The target was UDP-3-O-(3-hydroxymyristoyl)glucosamine N-acyltransferase from Helicobacter.

Target sequence: MGENVKIIEPCNLYECYLGDNVFVGPFVEIQRGVKIGAKSRIQSHSFLCELVNIGESCFIGHGVMFINDLFTEGKPANGDFTKYKETKIGNRVSIGSNATILPVEICDDVVIGAGSVVTKNITKKGIYAGNPARFIREI

Starting nanobody, numbered sequentially along the chain: EVQLVESGGGLVQTGDSLRLSCAASGSDLSTALMAWFRQAPGKQRELVARVTFSGYPYYADFAKVRFTISRDTAKQTVYLQMSSLRPEDTAVYYCAVKRGDDVYWGQGTQVTVSS

Backbone model:
């Protein structure tokens, strides 16, 4: 755990890595091995599953849900290493409340609109929204 | 293309220790999931241990007490420290790396534990 980390209980943090100056709001769950870069803020009721890596200076809104199991064979992975997928969020990414993030890579300097469902990698900085999330405009 | 080279296998006696190494090359693996699997003759390949990009390990039940997985991100290398080896640990041990939808496998290294 880094310096000046602020955690508002109640929350469930399971062997995760928090960088310096990270904020974690109440009712957040962060699962084992998750890494959160410095100065990032995780707002209340968000769920960060295993295999999620969050960069620096990110803002994860309220009730954001991350996924690492797409039920590829029509059923849960149930511990099968080959079925889980990782998520990498770059630096200075802001994710609006109630967004759902499938296993993707998101580059630096992206905004995800509230309520969006991100289903594909994002390689161009800018603003994305919708279900499925689509490019809206540059910042 | 990712290439994986295992080393450290061999013939040992019950109670001995071994350290397996797997060096990965060919691509950036900073976000990859790395793992060791094993396959004994006539059996299905089974997970021994996996480790996340952040170094957090997971172990199969049979490995929890006796084996330790770790990784060195700078060297792109994953290790399996095996202690208190038993004849039932005899198997070909495979390194595996998962990045996105891709799973890469090493050639395997034989571990043989005599009684």
């Amino acid at each position: 755990m880094g310096e000046n980390v602020k955690i508002i209980e109640p929350c469930n943090l399971y062997e995760c890595y928090l960088g310096d100056n990270v904020f974690v709001g109440p009712f957040v769950e962060i699962q084992r091995g998750v890494k959160i870069g410095a100065k990032s803020r995780i707002q209340s009721h968000s769920f960060l599953c295993e295999l999620v890596n969050i960069g620096e200076s990110c803002f994860i809104g309220h009730g954001v849900m991350f996924i690492n199991d797409l039920f590829t064979e029509g059923k849960p992975a149930n511990g099968d290493f080959t079925k889980y997928k990782e998520t990498k969020i770059g630096n200075r990414v802001s994710i609006g409340s109630n967004a759902t993030i499938l296993p993707v890579e998101i580059c630096d300097d992206v905004v995800i609109g509230a309520g969006s469902v991100v289903t594909k990698n994002i390689t161009k900085k800018g603003i994305y929204a919708g279900n499925p999330a689509r490019f809206i405009r540059e910042i | 293309e990712v290439q994986l080279v295992e080393s450290g296998g061999g013939l040992v006696q019950t109670g001995d220790s071994l350290r397996l190494s797997c060096a990965a090359s060919g691509s950036d693996l900073s976000t990859a999931l790395m793992a060791w699997f094993r396959q004994a003759p006539g059996k299905q390949r089974e997970l021994v241990a996996r480790v996340t990009f952040s170094g957090y390990p997971y172990y199969a039940d049979f490995a929890k007490v006796r084996f330790t997985i770790s990784r060195d991100t700078a060297k792109q290398t994953v290790y399996l420290q095996m202690s208190s080896l038993r004849p039932e640990d005899t198997a070909v041990y495979y390194c595996a790396v998962k990045r996105g939808d891709d799973v890469y496998w090493g050639q395997g290294t034989q571990v043989t534990v005599s009684s």

All structures and binding outcomes described here were predicted by computation, and none was measured in an assay.

## Variant 1: T31F/K98W

T31F/K98W was predicted to make the nanobody a looser binder. In the starting design, T31 of CDR1 rested against target K88, while K98 of CDR3 lay against target F81 and T82 and hydrogen-bonded to the Y84 backbone. The variant could not be placed reliably on the target, so a poor fit of either aromatic ring could only be inferred. The starting design remained the parent.

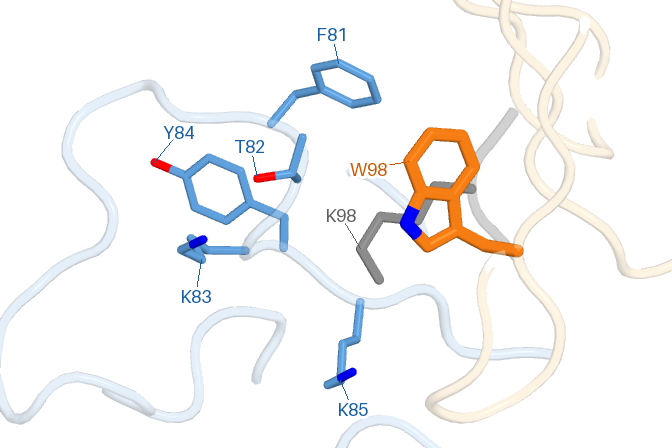
K98W near target F81, T82 and Y84, with the old side chain in gray, the new one in orange and target residues in blue. Throughout, dashed lines are the polar contacts of just the one model drawn; the text counts only contacts that most of the models share.

## Variant 2: T31N/R99K

Applied to the parent, T31N/R99K favored binding in the model. N31 preserved the contact with target K88 and added a hydrogen bond to target N53, plausibly because its amide reached further than the threonine hydroxyl. CDR3 position 99 only grazed target E86 with either residue. The new bond was the likelier explanation, although neither mutation was tested alone. Both were carried forward.

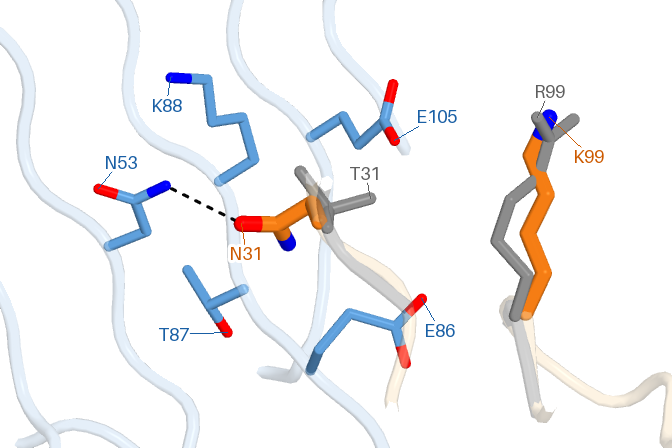
T31N/R99K near target N53, E86 and K88.

## Variant 3: K98R/D101E

Predicted binding with K98R/D101E worsened sharply. Both CDR3 mutations conserved charge, yet no dependable complex emerged. The parent's K98 bond to the target Y84 backbone and its D101 salt bridge with target K85 may have depended on side-chain length and shape as well as charge. The parent was retained.

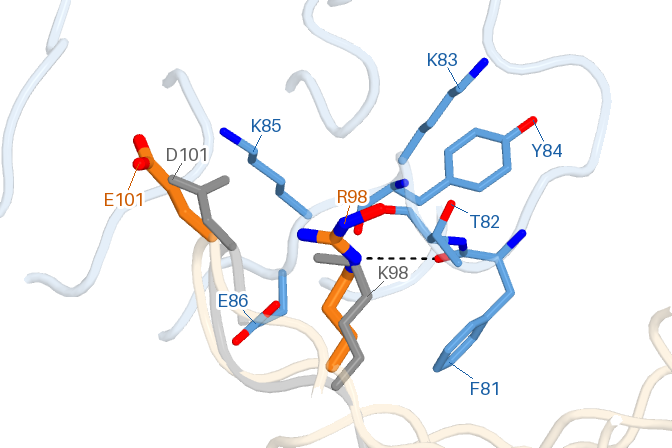
K98R/D101E beside target residues F81 to E86.

## Variant 4: R50W/Y58R/A96V

With R50W/Y58R/A96V, the modelled nanobody appeared to bind more tightly. In CDR2, W50 extended the arginine's contact with target F81 to L51. Y58 had lacked a stable partner, whereas R58 formed a salt bridge with target E50, despite lying near the positive target R32. CDR3 position 96 remained peripheral to target F81. Ion pairing and wider hydrophobic contact could both have contributed, and this variant became the parent.

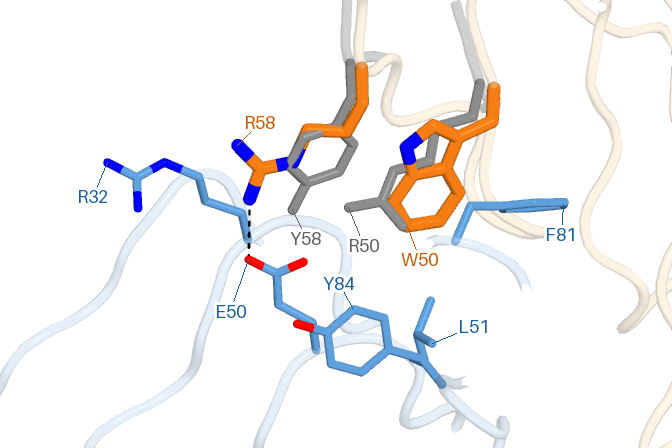
R50W/Y58R near target R32, E50, L51 and F81.

## Variant 5: S54T/V96A

Where S54T/V96A was introduced, computed affinity slipped. In CDR2, T54 kept the serine's contact with target Y17 and its hydrogen bond to the G33 backbone, and also pressed against G33 and K35. Position 96 only brushed target F81 before and after. The contacts did not explain the decline, and neither mutation was kept.

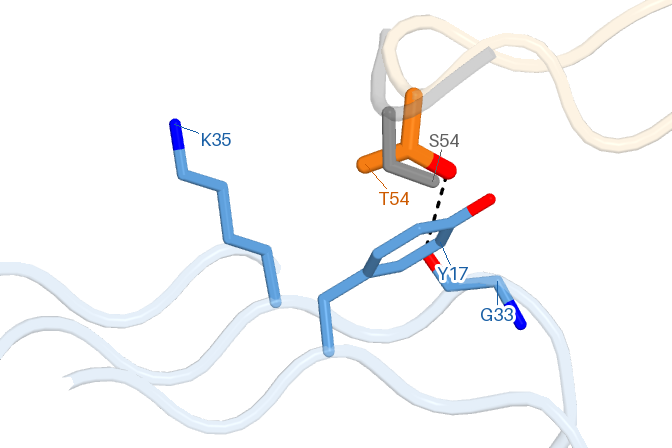
S54T near target Y17, G33 and K35.

## Variant 6: L33I/F53I/G100N

L33I/F53I/G100N was expected to yield a much looser binder. In CDR1, I33 met target L51 and F81 as leucine had. However, F53 of CDR2 had covered target L51, V52 and N53, whereas I53 scarcely reached N53. In CDR3, N100 lost the backbone hydrogen bond that glycine had made to target E86. The broad ring and the flexible glycine may both have mattered, so far as a triple mutant could show. The parent stood.

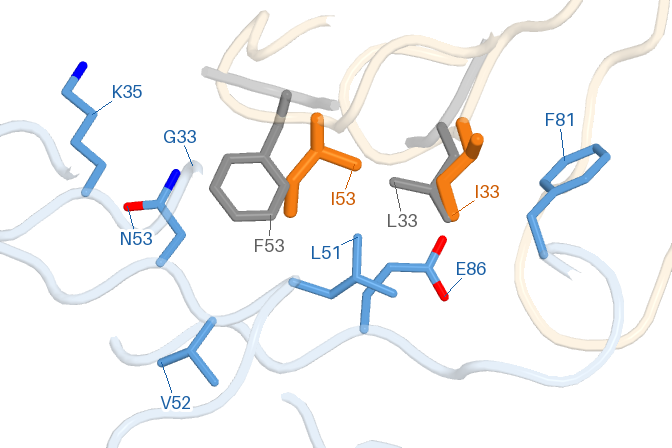
L33I/F53I near target L51, V52, N53 and F81.

## Variant 7: T52L/D101M

In the prediction, T52L/D101M was roughly binding-neutral. L52 of CDR2 added target F81 to the threonine's contact with L51, while M101 exchanged the salt bridge with target K85 for packing against K83 and K85. Binder A35 and F37 both lost contact with target F81. Gains and losses may have cancelled, and the parent was unchanged.

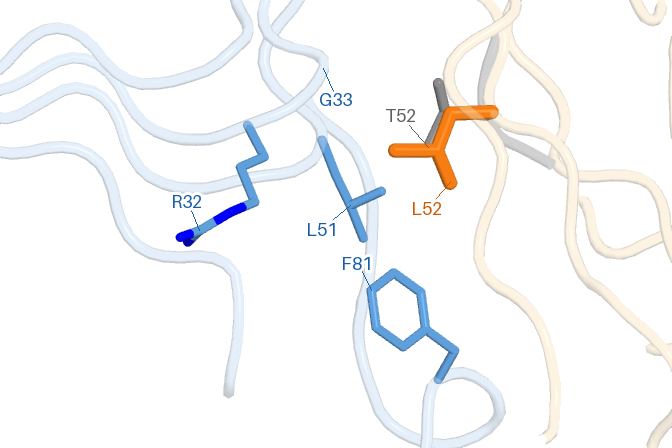
T52L near target L51 and F81.

## Variant 8: N31K/W50E/K98S

Modelled binding with N31K/W50E/K98S deteriorated greatly, and no reliable binding arrangement was found. Judged from the parent, K31 would have put a positive charge beside target K88, E50 of the binder would have buried an acid against target L51 and F81, and S98 was probably too short to reach the target Y84 backbone. Any of these could have been responsible, and all were discarded.

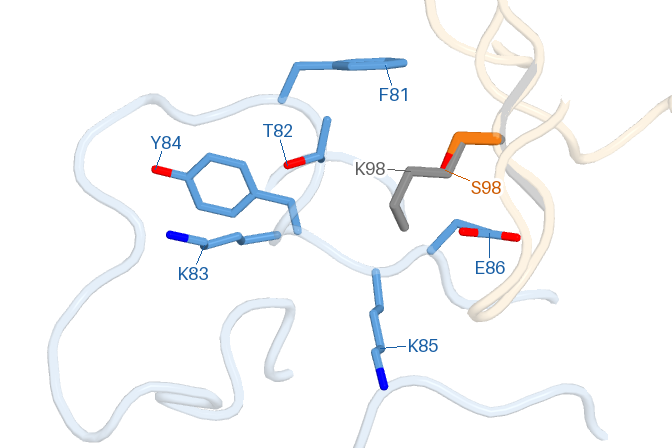
K98S near target F81, T82 and Y84, with the variant superimposed on the parent's pose.

## Variant 9: L33F/Y56W

With L33F/Y56W, the nanobody appeared in the model to bind far less tightly. F33 retained the leucine's contacts with target L51 and F81 and spread onto Y84, K85 and E86. In CDR2, W56 lay against target E15, R32 and G33, as tyrosine had. No lost contact accounted for the outcome, although the larger rings may have crowded the interface. The parent was kept.

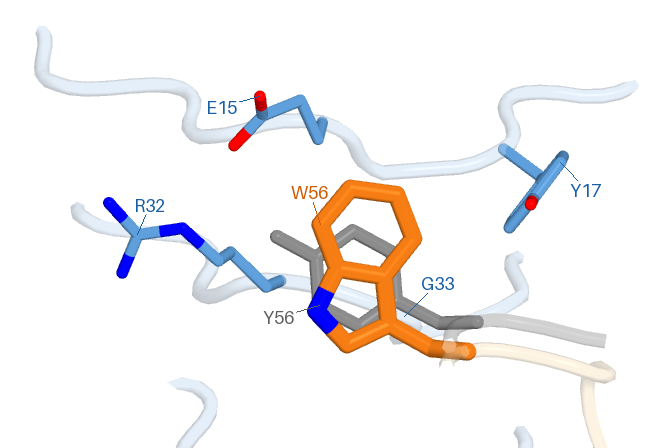
Y56W near target E15, R32 and G33.

## Variant 10: A35F/W50R

When A35F/W50R was made, predicted affinity climbed. In CDR1, A35 had touched target F81, whereas F35 lay against T82. The restored R50 kept the tryptophan's contacts with target L51 and F81, and added a salt bridge with E50 and a hydrogen bond to the F81 backbone.

The surroundings shifted too: binder L33, F37 and K98 left target F81, and framework L47 settled against target F81 and T82. R50 had made neither polar interaction in the starting design, so its value probably depended on neighbors such as F35. Both mutations entered the parent.

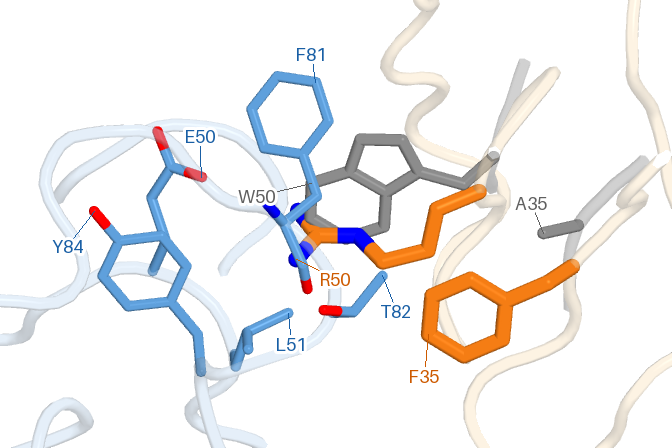
A35F/W50R near target E50, L51, F81 and T82.

## Variant 11: F35Y/Y56W

F35Y/Y56W likely loosened binding, according to the model. Y35 contacted target T82 just as phenylalanine had. W56 still covered target E15, R32 and G33, but lacked the hydrogen bond to E15 that Y56 made in this parent. That loss offered one explanation, though a cost from the added hydroxyl at position 35 could not be excluded. Neither mutation was adopted.

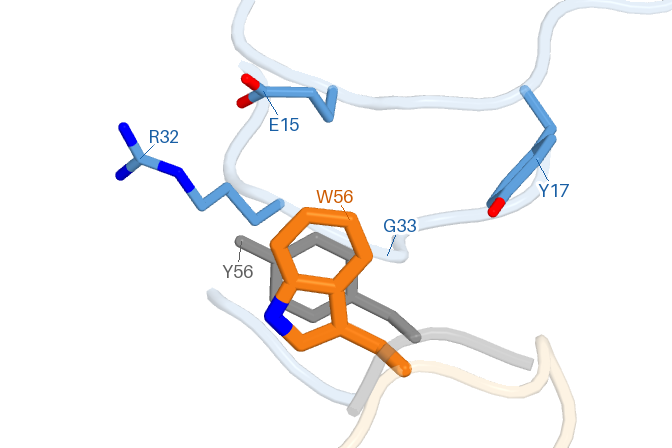
Y56W beside target E15, Y17, R32 and G33.

## Variant 12: N31S/Y56F

Applied to the parent, N31S/Y56F was computed to disfavor binding. The shorter S31 lost the hydrogen bond to target N53 and only skimmed E86, K88 and E105. F56 preserved the ring's packing but had no hydroxyl to offer target E15. The result suggested that at least one of these bonds mattered, and the parent was retained.

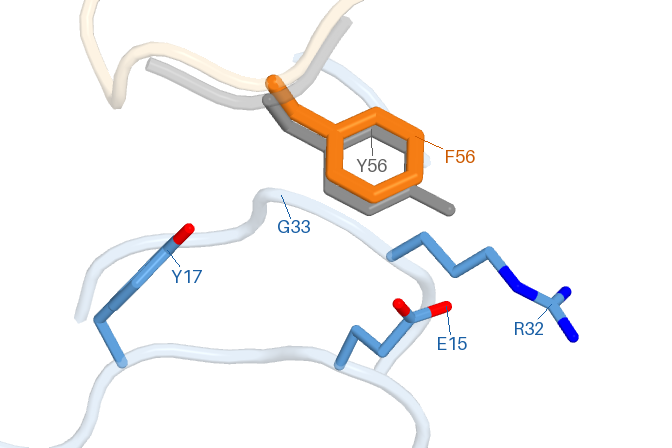
Y56F near target E15, R32 and G33.

## Variant 13: N31I/S54A/Y59T

Expected binding with N31I/S54A/Y59T worsened markedly. I31 and A54 still touched target K88 and Y17, respectively, but their nonpolar side chains could not hydrogen-bond to target N53 and the G33 backbone. CDR2 position 59 stayed at the fringe of target F81. The two missing bonds were the most plausible cause, and the variant was set aside.

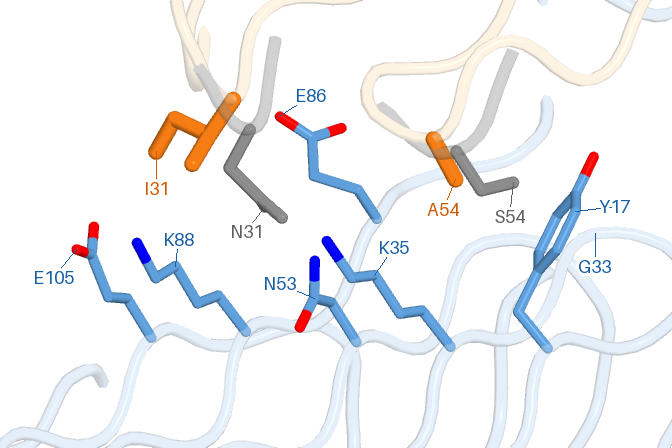
N31I/S54A near target Y17, G33, N53 and K88.

## Variant 14: S54L/R58K

With S54L/R58K, the nanobody was predicted to bind much less tightly. L54 lay against target G33 and K35, giving up both Y17 and the bond to the G33 backbone. K58 preserved the arginine's salt bridge with target E50 and its contact with F81. Binder R50 and Y56 also lost their hydrogen bonds to the target, suggesting that the bulkier leucine may have displaced CDR2. The parent stayed in place.

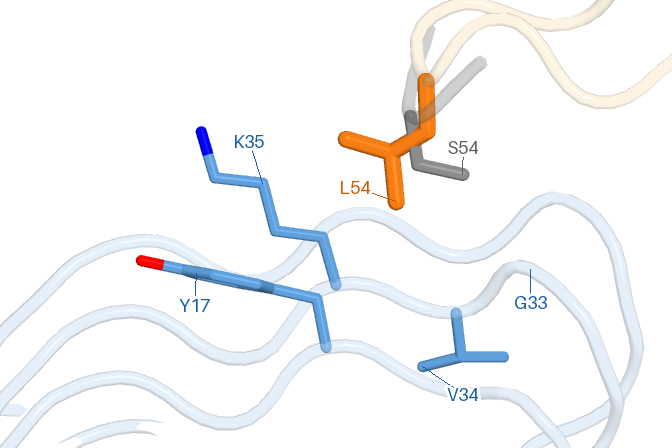
S54L near target Y17, G33 and K35.

## Variant 15: F35A/R58Y

Where F35A/R58Y was made, modelled affinity fell steeply. Neither restored starting residue held a lasting contact with the target. A35 no longer reached target T82, nor did binder L47, and Y58 forfeited both the salt bridge with target E50 and the contact with F81. This supported a role for F35, R58 or both, and the reversions were not kept.

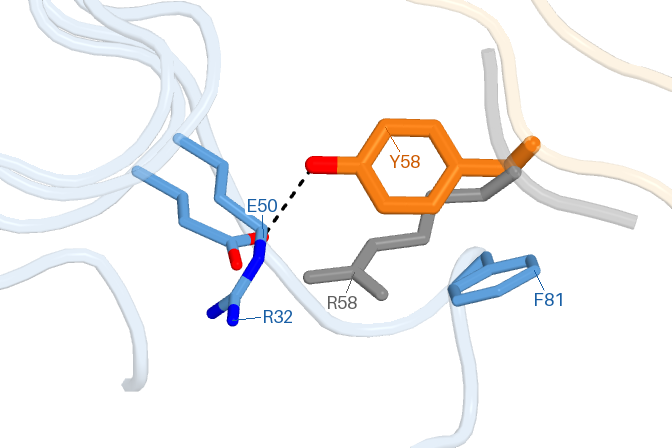
R58Y near target R32, E50 and F81.

## Final design and requirements of the target

The best design overall was variant 10, which differed from the start by T31N/A35F/Y58R/A96V/R99K. Its interface was modelled with confidence, and it was predicted to bind far better than the starting nanobody.

Final sequence: EVQLVESGGGLVQTGDSLRLSCAASGSDLSNALMFWFRQAPGKQRELVARVTFSGYPRYADFAKVRFTISRDTAKQTVYLQMSSLRPEDTAVYYCVVKKGDDVYWGQGTQVTVSS

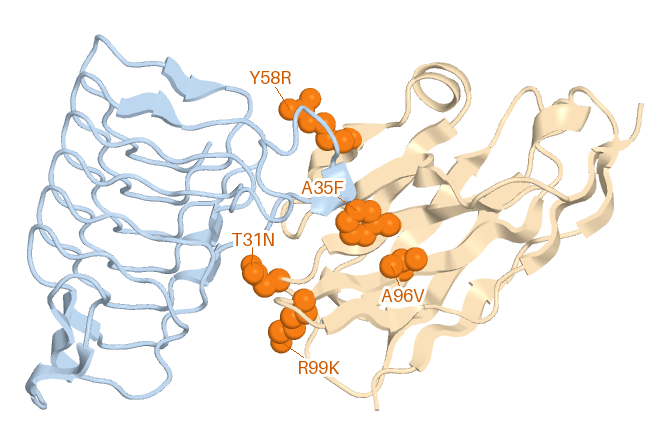
The final complex, with the target in pale blue, the binder in pale orange and the side chains that differ from the start as orange spheres.

The predictions favored a hydrophobic center around target L51, F81 and T82, supplied by binder L33, F35, F37, L47 and the aromatic F53. Beside it, they favored long, positive side chains at binder positions 50 and 58, where two arginines paired with target E50.

Around this center, the preferred binder residues were hydrogen-bonding groups of particular sizes: asparagine at 31 for target N53, serine at 54 for the target G33 backbone, and tyrosine at 56 for target E15. In CDR3, the models favored keeping K98 against the target backbone, at T82 in the final complex, and G100 beside target E86. Binder D101 paired with target K85, although methionine was tolerated there alongside T52L.

The predictions argued against replacing K98, substituting larger or nonpolar residues for S54, removing the hydroxyl of Y56, or introducing phenylalanine at 33 or an acid at 50. Because every variant combined mutations, these single-position preferences remained inferences. Across the series, additional packing alone did not ensure better predicted binding, whereas each predicted improvement came with a new hydrogen bond or salt bridge.